# Nanobody replacements against a limonene-1,2-epoxide hydrolase domain

A methionine lay at the heart of this site, offering a nanobody both a flexible, nonpolar side chain and a backbone open to hydrogen bonding. It belonged to the target, a bacterial protein containing a limonene-1,2-epoxide hydrolase domain. All structures and binding changes described here were predicted by computation, not observed in experiments.

Target sequence: MTPLETVNAFIQALENRNVDAAVALVSDNCEYDNVPMGKVFGPEAISTMLKPMIEGCSEVAWPVHREAATGNYVFNERTDKFHMPFGWLEIPVTGVWEVIDGKITLWRDYFDMQTYLKQLPSA

Starting nanobody: EVQLVESGGGLVKPGGSLRLSCAASGFDIELGMMAWFRQAPGKEREFVSAIMPNGGIYYVDSVKGRFTISRDNAKNSLYLQMNSLRAEDTAVYYCAAGYFFFFITEDGLYWGQGTLVTVSS

In silico complex, binder last:
Amino acid sequence: MTPLETVNAFIQALENRNVDAAVALVSDNCEYDNVPMGKVFGPEAISTMLKPMIEGCSEVAWPVHREAATGNYVFNERTDKFHMPFGWLEIPVTGVWEVIDGKITLWRDYFDMQTYLKQLPSA
Amino acid sequence: EVQLVESGGGLVKPGGSLRLSCAASGFDIELGMMAWFRQAPGKEREFVSAIMPNGGIYYVDSVKGRFTISRDNAKNSLYLQMNSLRAEDTAVYYCAAGYFFFFITEDGLYWGQGTLVTVSS
């Protein structure tokens, strides 16, 4: 698979709510960087982070609006949507990815933390 | 197993101060999101403040400038300093923790049992 195909397969696995299939595409030392929040490394930490969120919602949709690839790097602009019990959570995200030998070695997401926080339930 | 134990709640007059503590065990607070939520009688639980693994700090607008979240990694503890307390701050305050990236699912967070804060004249 090309780097672009690898990244899109990763996103599709998450849209199918299959975190195990998604983390099978990451390298042993994959850096997962949520820029407003911090970094974790490797498939175990990434799985631990993703499972509560992905399994806690009834639908995952990450439409990719724009994408480009050059060498081992992939760039995408997407909206990460999660159908939660209170309704849809939607986060505009720009991702920077690196893929080496068919494995994701970098997943860096830039997004606005306040956009996320404003969607938290408040009564 | 993960345990979060809150303390420091009580009765205080408007304008007063309280400091809440949350002792964590079975969870390394340096590696995850730590947060305070509160639930007033008859209302849904609401976000108050969070501290991220990278040190990023966030507050709901109603408490900005009055509340300060902090952590002590050596004691594996989270704190909330509450100043200029108002009657509308009356609630059970909950410590919450999740590894790294929690958006908003309550099923993805570990929760303490809560500590009651009553602000009454």
């Amino acid at each position: 698979m090309t780097p672009l195909e690898t990244v899109n397969a990763f996103i599709q696995a998450l849209e199918n709510r299959n975190v195990d299939a998604a983390v099978a595409l990451v390298s042993d030392n994959c850096e997962y960087d949520n820029v407003p929040m911090g970094k974790v490394f490797g498939p175990e930490a990434i799985s631990t982070m993703l499972k509560p969120m992905i399994e806690g919602c009834s639908e995952v949709a990450w439409p990719v609006h724009r994408e480009a690839a050059t060498g081992n790097y992939v760039f995408n602009e997407r909206t990460d949507k999660f159908h939660m019990p209170f309704g849809w959570l939607e986060i505009p995200v720009t991702g920077v990815w690196e893929v080496i030998d068919g494995k994701i070695t970098l997943w860096r997401d830039y997004f606005d933390m306040q956009t996320y926080l404003k969607q938290l339930p408040s009564a | 197993e993960v345990q979060l134990v809150e303390s420091g709640g009580g009765l205080v007059k408007p304008g007063g101060s309280l400091r809440l503590s949350c002792a964590a065990s079975g969870f390394d607070i340096e590696l995850g999101m730590m947060a305070w939520f509160r639930q007033a009688p008859g209302k849904e639980r609401e976000f108050v403040s969070a501290i991220m693994p990278n040190g990023g700090i966030y507050y709901v607008d109603s408490v900005k400038g009055r509340f300060t979240i902090s952590r002590d990694n050596a004691k594996n503890s989270l704190y909330l300093q509450m100043n200029s307390l108002r009657a509308e701050d009356t609630a059970v305050y909950y410590c919450a923790a999740g590894y790294f990236f929690f958006f908003i699912t309550e099923d993805g967070l570990y929760w303490g049992q809560g500590t009651l804060v009553t602000v009454s004249s």

Numbering is sequential along each chain and follows no antibody scheme. The methionine was target M37. Binder CDR2 hydrogen-bonded to the backbone around it, while a phenylalanine-rich CDR3 covered nonpolar residues such as target M49, M53 and M84. Each mutant was built from, and compared with, the best design so far, called the parent.

## N54I, Y58I and F101N

The thing to know about N54I, Y58I and F101N is that together they greatly weakened the predicted interaction. In the parent, N54 hydrogen-bonded to the backbone of target V35, P36 and M37, Y58 bonded to that of P36, and F101 lay among target methionines. Isoleucine side chains cannot form hydrogen bonds, which may have mattered, but the mutant could not be placed reliably.

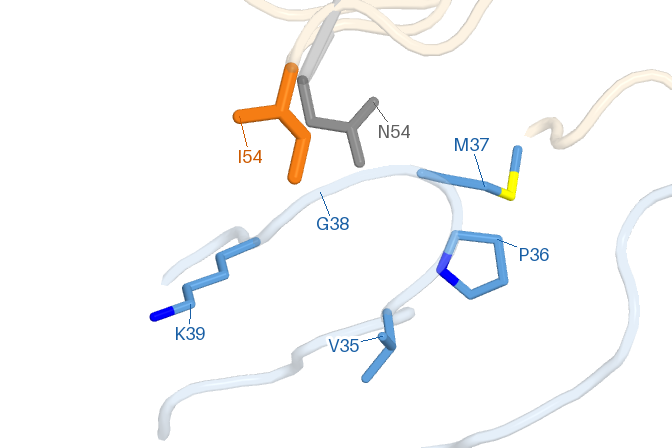
N54I near target V35, P36 and M37, with the mutant laid onto the parent's pose (old side chain gray, new one orange, target residues blue). Throughout, dashed lines are the polar contacts of just the one model drawn; some don't hold up in repeat predictions, and the text doesn't count them.

## M33I

Should M33I be made, the prediction ran, recognition of the target would continue essentially unaltered. Neither side chain at this CDR1 position touched the target consistently. Binder F103 gained target L117 and L120 while binder F101 lost target M49, shifts that perhaps balanced out. The parent was kept.

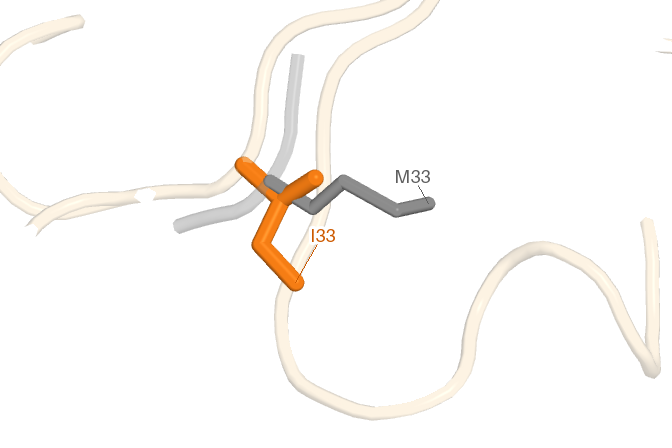
M33I, with no target residue near enough to draw.

## G32Y, F103L and T105A

In the mutant with G32Y, F103L and T105A, the modelled interaction was preserved. Binder position 32 stayed off the interface. F103 had reached target M53, F82, L89 and Y116, whereas leucine met Y116 and L120; A105 only grazed target M84, where threonine had rested. The ring at 103 thus seemed dispensable in this combination, but the parent stayed.

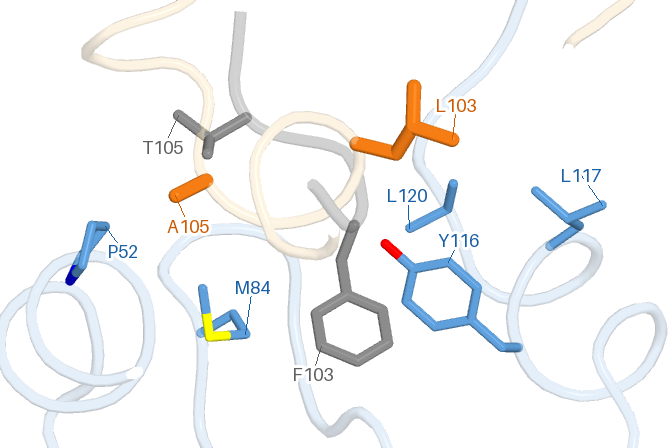
F103L and T105A near target M84, Y116 and L120, with the parent laid onto the new pose.

## M52G and F103L

For this binder, M52G with F103L severely hindered predicted binding, and no dependable pose emerged. Binder M52, in CDR2, had lain against target M37 and M113. Glycine removes that side chain and loosens the backbone. Since F103L had been tolerated in other company, M52G was the likelier cause.

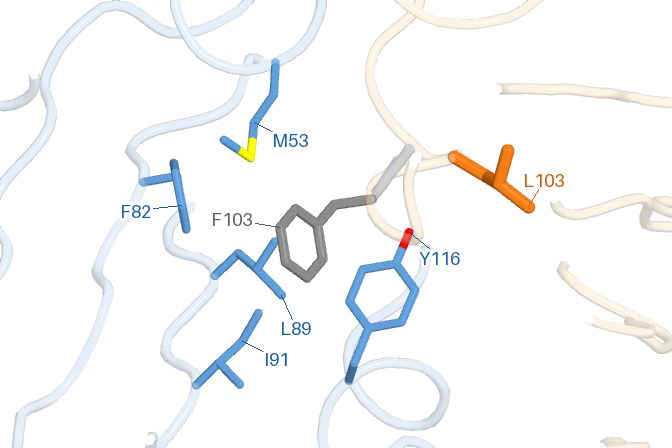
F103L near target M53, F82, L89 and Y116.

## N54Q, Y99W and F102V

N54Q, Y99W and F102V together appeared highly detrimental to computed binding, and the pose was uncertain. In the parent, Y99 had no lasting contact and F102 leaned on target P52. Glutamine keeps the amide of N54 but holds it one carbon farther out, possibly too far to match the target backbone at V35 and P36. The individual effects could not be separated.

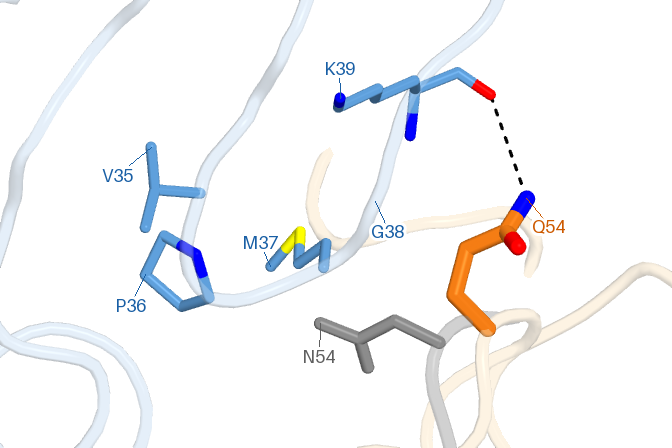
N54Q beside target residues V35 to K39.

## F101P

Adding F101P to the binder was expected to make binding weaker. The CDR3 phenylalanine had nestled against target N34, M37, M49 and M53, and the mutant had no trustworthy pose. Proline has little reach, restricts the backbone and lacks an amide hydrogen, so either lost packing or a distorted loop could have been responsible.

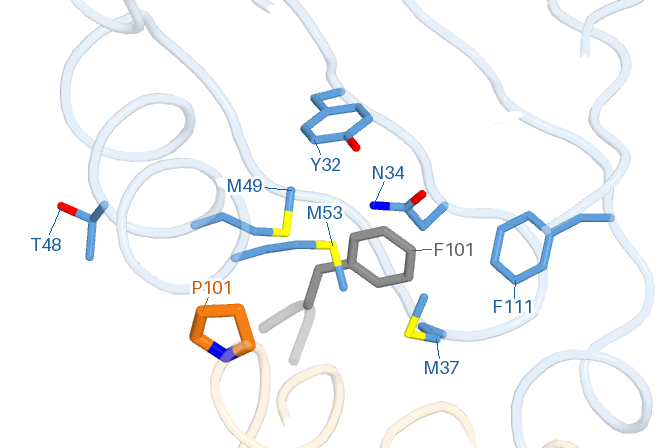
F101P near target N34, M37, M49 and M53.

## I104V

The thing to know about I104V is that it left the predicted interaction much as it was. In CDR3, isoleucine had touched target M84, L89 and Y116; valine, one carbon smaller, touched target F86 instead. This nonpolar patch apparently accommodated either branched side chain. The parent kept I104.

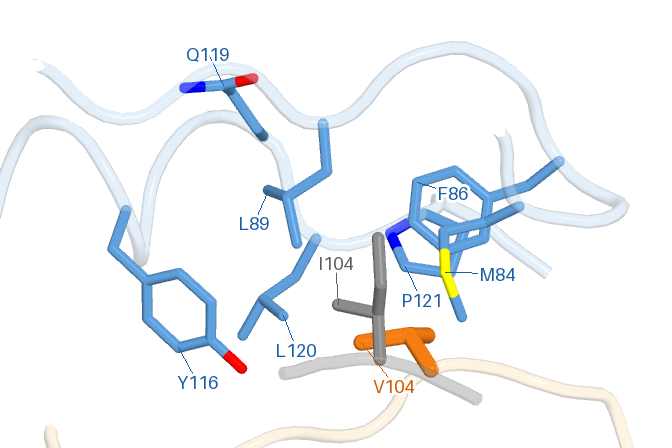
I104V near target M84, F86, L89 and Y116.

## Y58V and F101N

With Y58V and F101N made, recognition of the target was predicted to deteriorate sharply. Binder Y58 had bonded to the backbone of target P36 and rested on M113 and L117, a span too long for valine, which also lacks a hydroxyl. F101N put a small polar group where a ring had met target methionines. Both losses were plausible causes, although no reliable pose supported either.

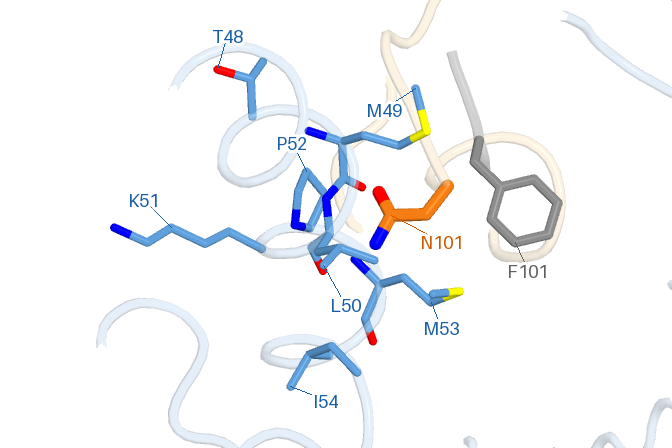
F101N near target M49, P52 and M53, with the mutant laid onto the parent's pose.

## F101Q

In the F101Q mutant, the computed interaction was preserved. Of the ring's former target partners, glutamine retained only M49, but binder F102 picked up target Y32 and F82, perhaps compensating. Position 101 therefore did not require a ring, suggesting that proline's cost came from its shape or rigidity. The starting design remained the parent.

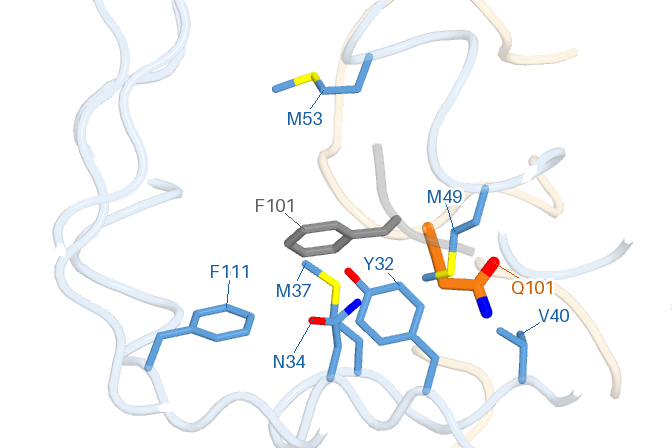
F101Q near target Y32, M37, M49 and M53.

## P53L and F103L

For this binder, P53L with F103L helped predicted binding, and the mutant became the parent. Binder P53 had only brushed target M37, whereas L53 formed a backbone-to-backbone hydrogen bond with it. L103 gave up the ring's packing but bonded through its backbone to target Y116, and framework K43 reached target A123. Replacing proline frees a backbone amide, which may have improved the pairing of CDR2, though neither replacement was tested alone.

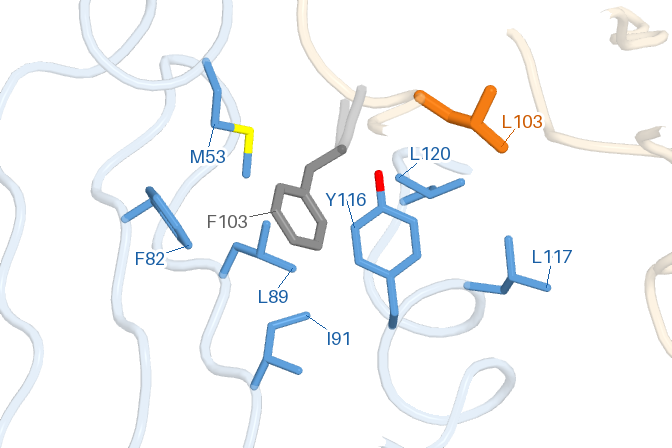
F103L near target M53, L89, Y116 and L120.

## L53F and N54M

L53F with N54M appeared very detrimental to modelled binding and left no convincing pose. Both parent residues had paired with the backbone of target M37, and N54 had also bonded to that of V35. Methionine lacks the side-chain amide, and phenylalanine adds bulk, so either might have disrupted this close approach.

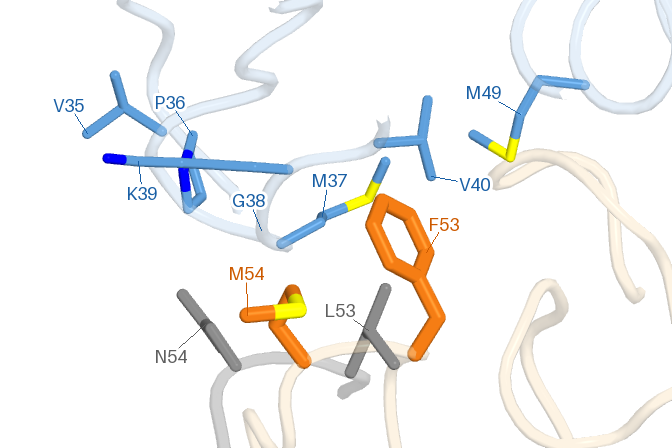
L53F and N54M beside target V35, P36, M37 and G38.

## G56N

Adding G56N to the binder was expected to make binding much tighter. The CDR2 glycine had made no stable contact, while asparagine hydrogen-bonded to the backbone of target P36. Framework E46 also gained packing and a hydrogen bond at target A123. The short amide probably reinforced the grip that binder N54 and Y58 already had on the target loop. This mutant became the parent.

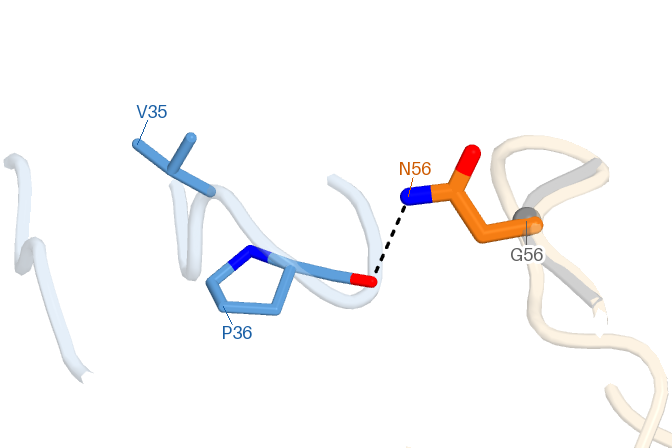
G56N beside target V35 and P36.

## Y58G

The thing to know about Y58G is that it greatly weakened the predicted interaction. Glycine lost the hydrogen bond to target P36 and scarcely reached M113 and L117. A new contact between binder M52 and target L117 did not make up for it. This single replacement isolated the tyrosine's value, which likely came from bridging the target's loop and helix.

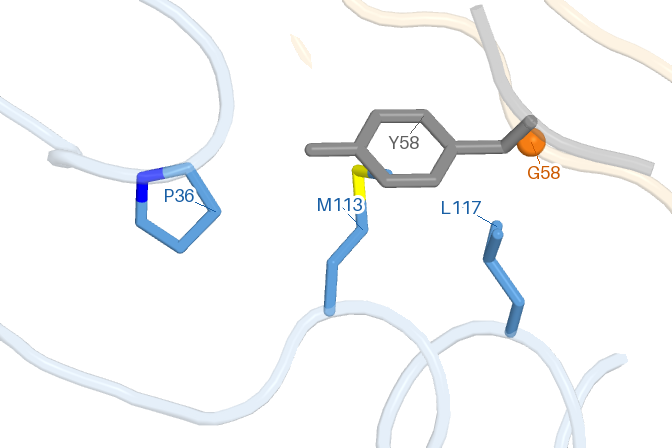
Y58G near target P36, M113 and L117.

## M52G, G98T and Y99T

Should M52G, G98T and Y99T be made, the prediction ran, recognition would deteriorate markedly. Binder position 52 lost target M113 and kept only a glancing contact with M37, on which binder M33 now settled. T98 made no lasting contact, T99 skimmed target M49, and binder E46 let go of target A123. New hydrogen bonds formed elsewhere, but the lost packing may have outweighed them.

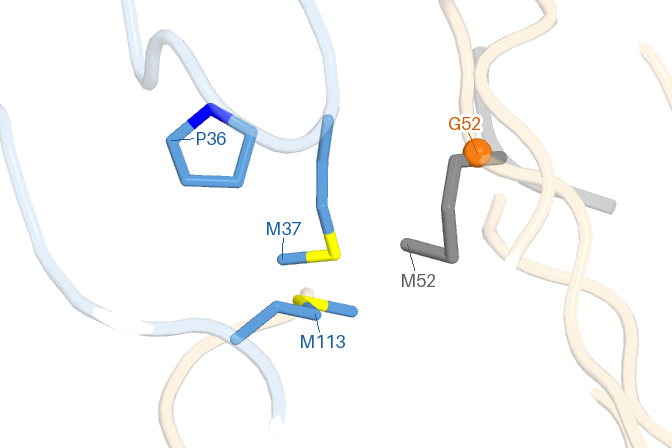
M52G near target P36, M37 and M113.

## Y99T, T105P and D107L

In the mutant with Y99T, T105P and D107L, the modelled interaction was strengthened, and all three CDR3 replacements passed into the parent. T99 rested on target T48 and M49, where tyrosine had found no steady partner. P105 gave up threonine's contact with target P52. L107 covered target P52, M53 and M84, whereas aspartate had hardly reached P52. Leucine plausibly suited that nonpolar patch better than a charge, but the gain belonged to the set.

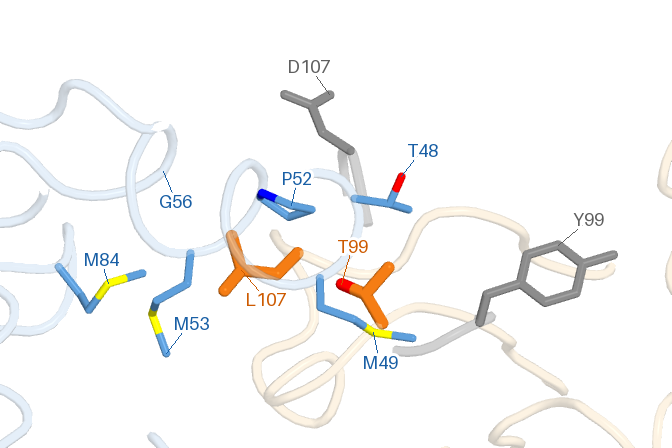
D107L and Y99T near target T48, M49, P52, M53 and M84, with the parent laid onto the new pose.

## N56T, Y58W and L103F

For this binder, N56T, Y58W and L103F together strongly hindered predicted binding. T56 and W58 both lost their hydrogen bonds to target P36, W58 also lost target L117, and binder N54 no longer bonded to target V35. F103 spread over target M113, Y116, L117 and L120, where leucine had met only Y116. Broader packing apparently could not repay the damage in CDR2.

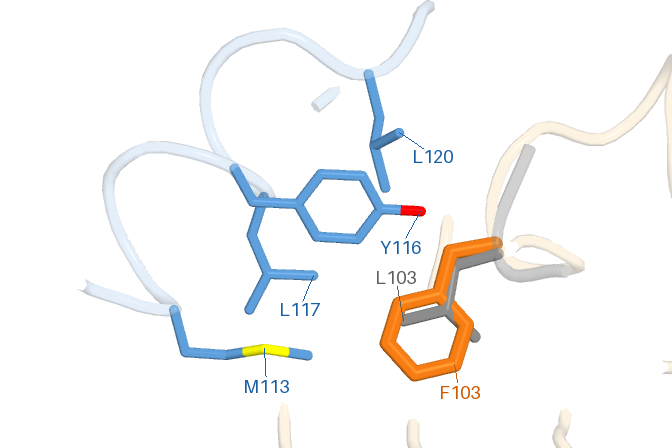
L103F near target M113, Y116, L117 and L120.

## M52G and F102L

M52G with F102L appeared detrimental to computed binding, so the parent stood. Glycine again gave up most of the contact with target M37, and binder M33 again moved in. F102 had only grazed target Y116, and leucine had no regular partner. The contacts thus pointed toward M52G without proving it responsible.

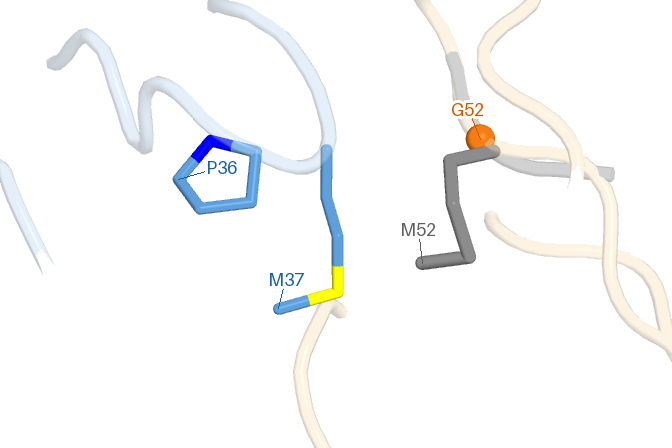
M52G beside target P36 and M37.

## The resulting design

The best design carried P53L, G56N, Y99T, F103L, T105P and D107L. It was predicted to bind far better than the starting nanobody, with a confidently modelled interface.

Final nanobody: EVQLVESGGGLVKPGGSLRLSCAASGFDIELGMMAWFRQAPGKEREFVSAIMLNGNIYYVDSVKGRFTISRDNAKNSLYLQMNSLRAEDTAVYYCAAGTFFFLIPELGLYWGQGTLVTVSS

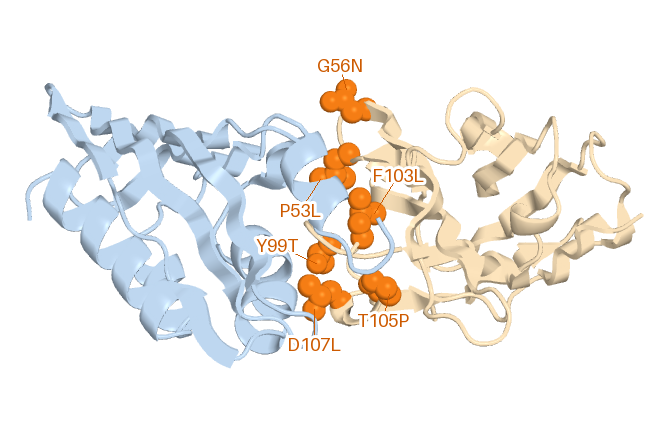
The whole final complex, with the target pale blue, the binder pale orange and side chains that differ from the start as orange spheres.

## What this target wanted from a binder

Above all, the predictions favored a CDR2 that hydrogen-bonded to the target backbone from V35 to M37. That meant short amides at binder positions 54 and 56, probably a free backbone amide at 53, and a tyrosine at 58 that also lay on target M113 and L117. Single replacements supported N56 and Y58. The case for N54, and for a long nonpolar side chain at binder 52 against target M37, rested on combined replacements.

In CDR3, the predictions favored largely nonpolar cover for a methionine-rich surface: T99 and F100 on target M49, F101 on target M37 and M53, L103 and I104 on target Y116, and L107 on target P52, M53 and M84. This loop was more forgiving, as glutamine at 101 and valine at 104 were each tolerated in the starting design.

The predictions argued against proline at binder 101, glycine at 52, and replacing N54, N56 or Y58, even when extra packing was gained elsewhere.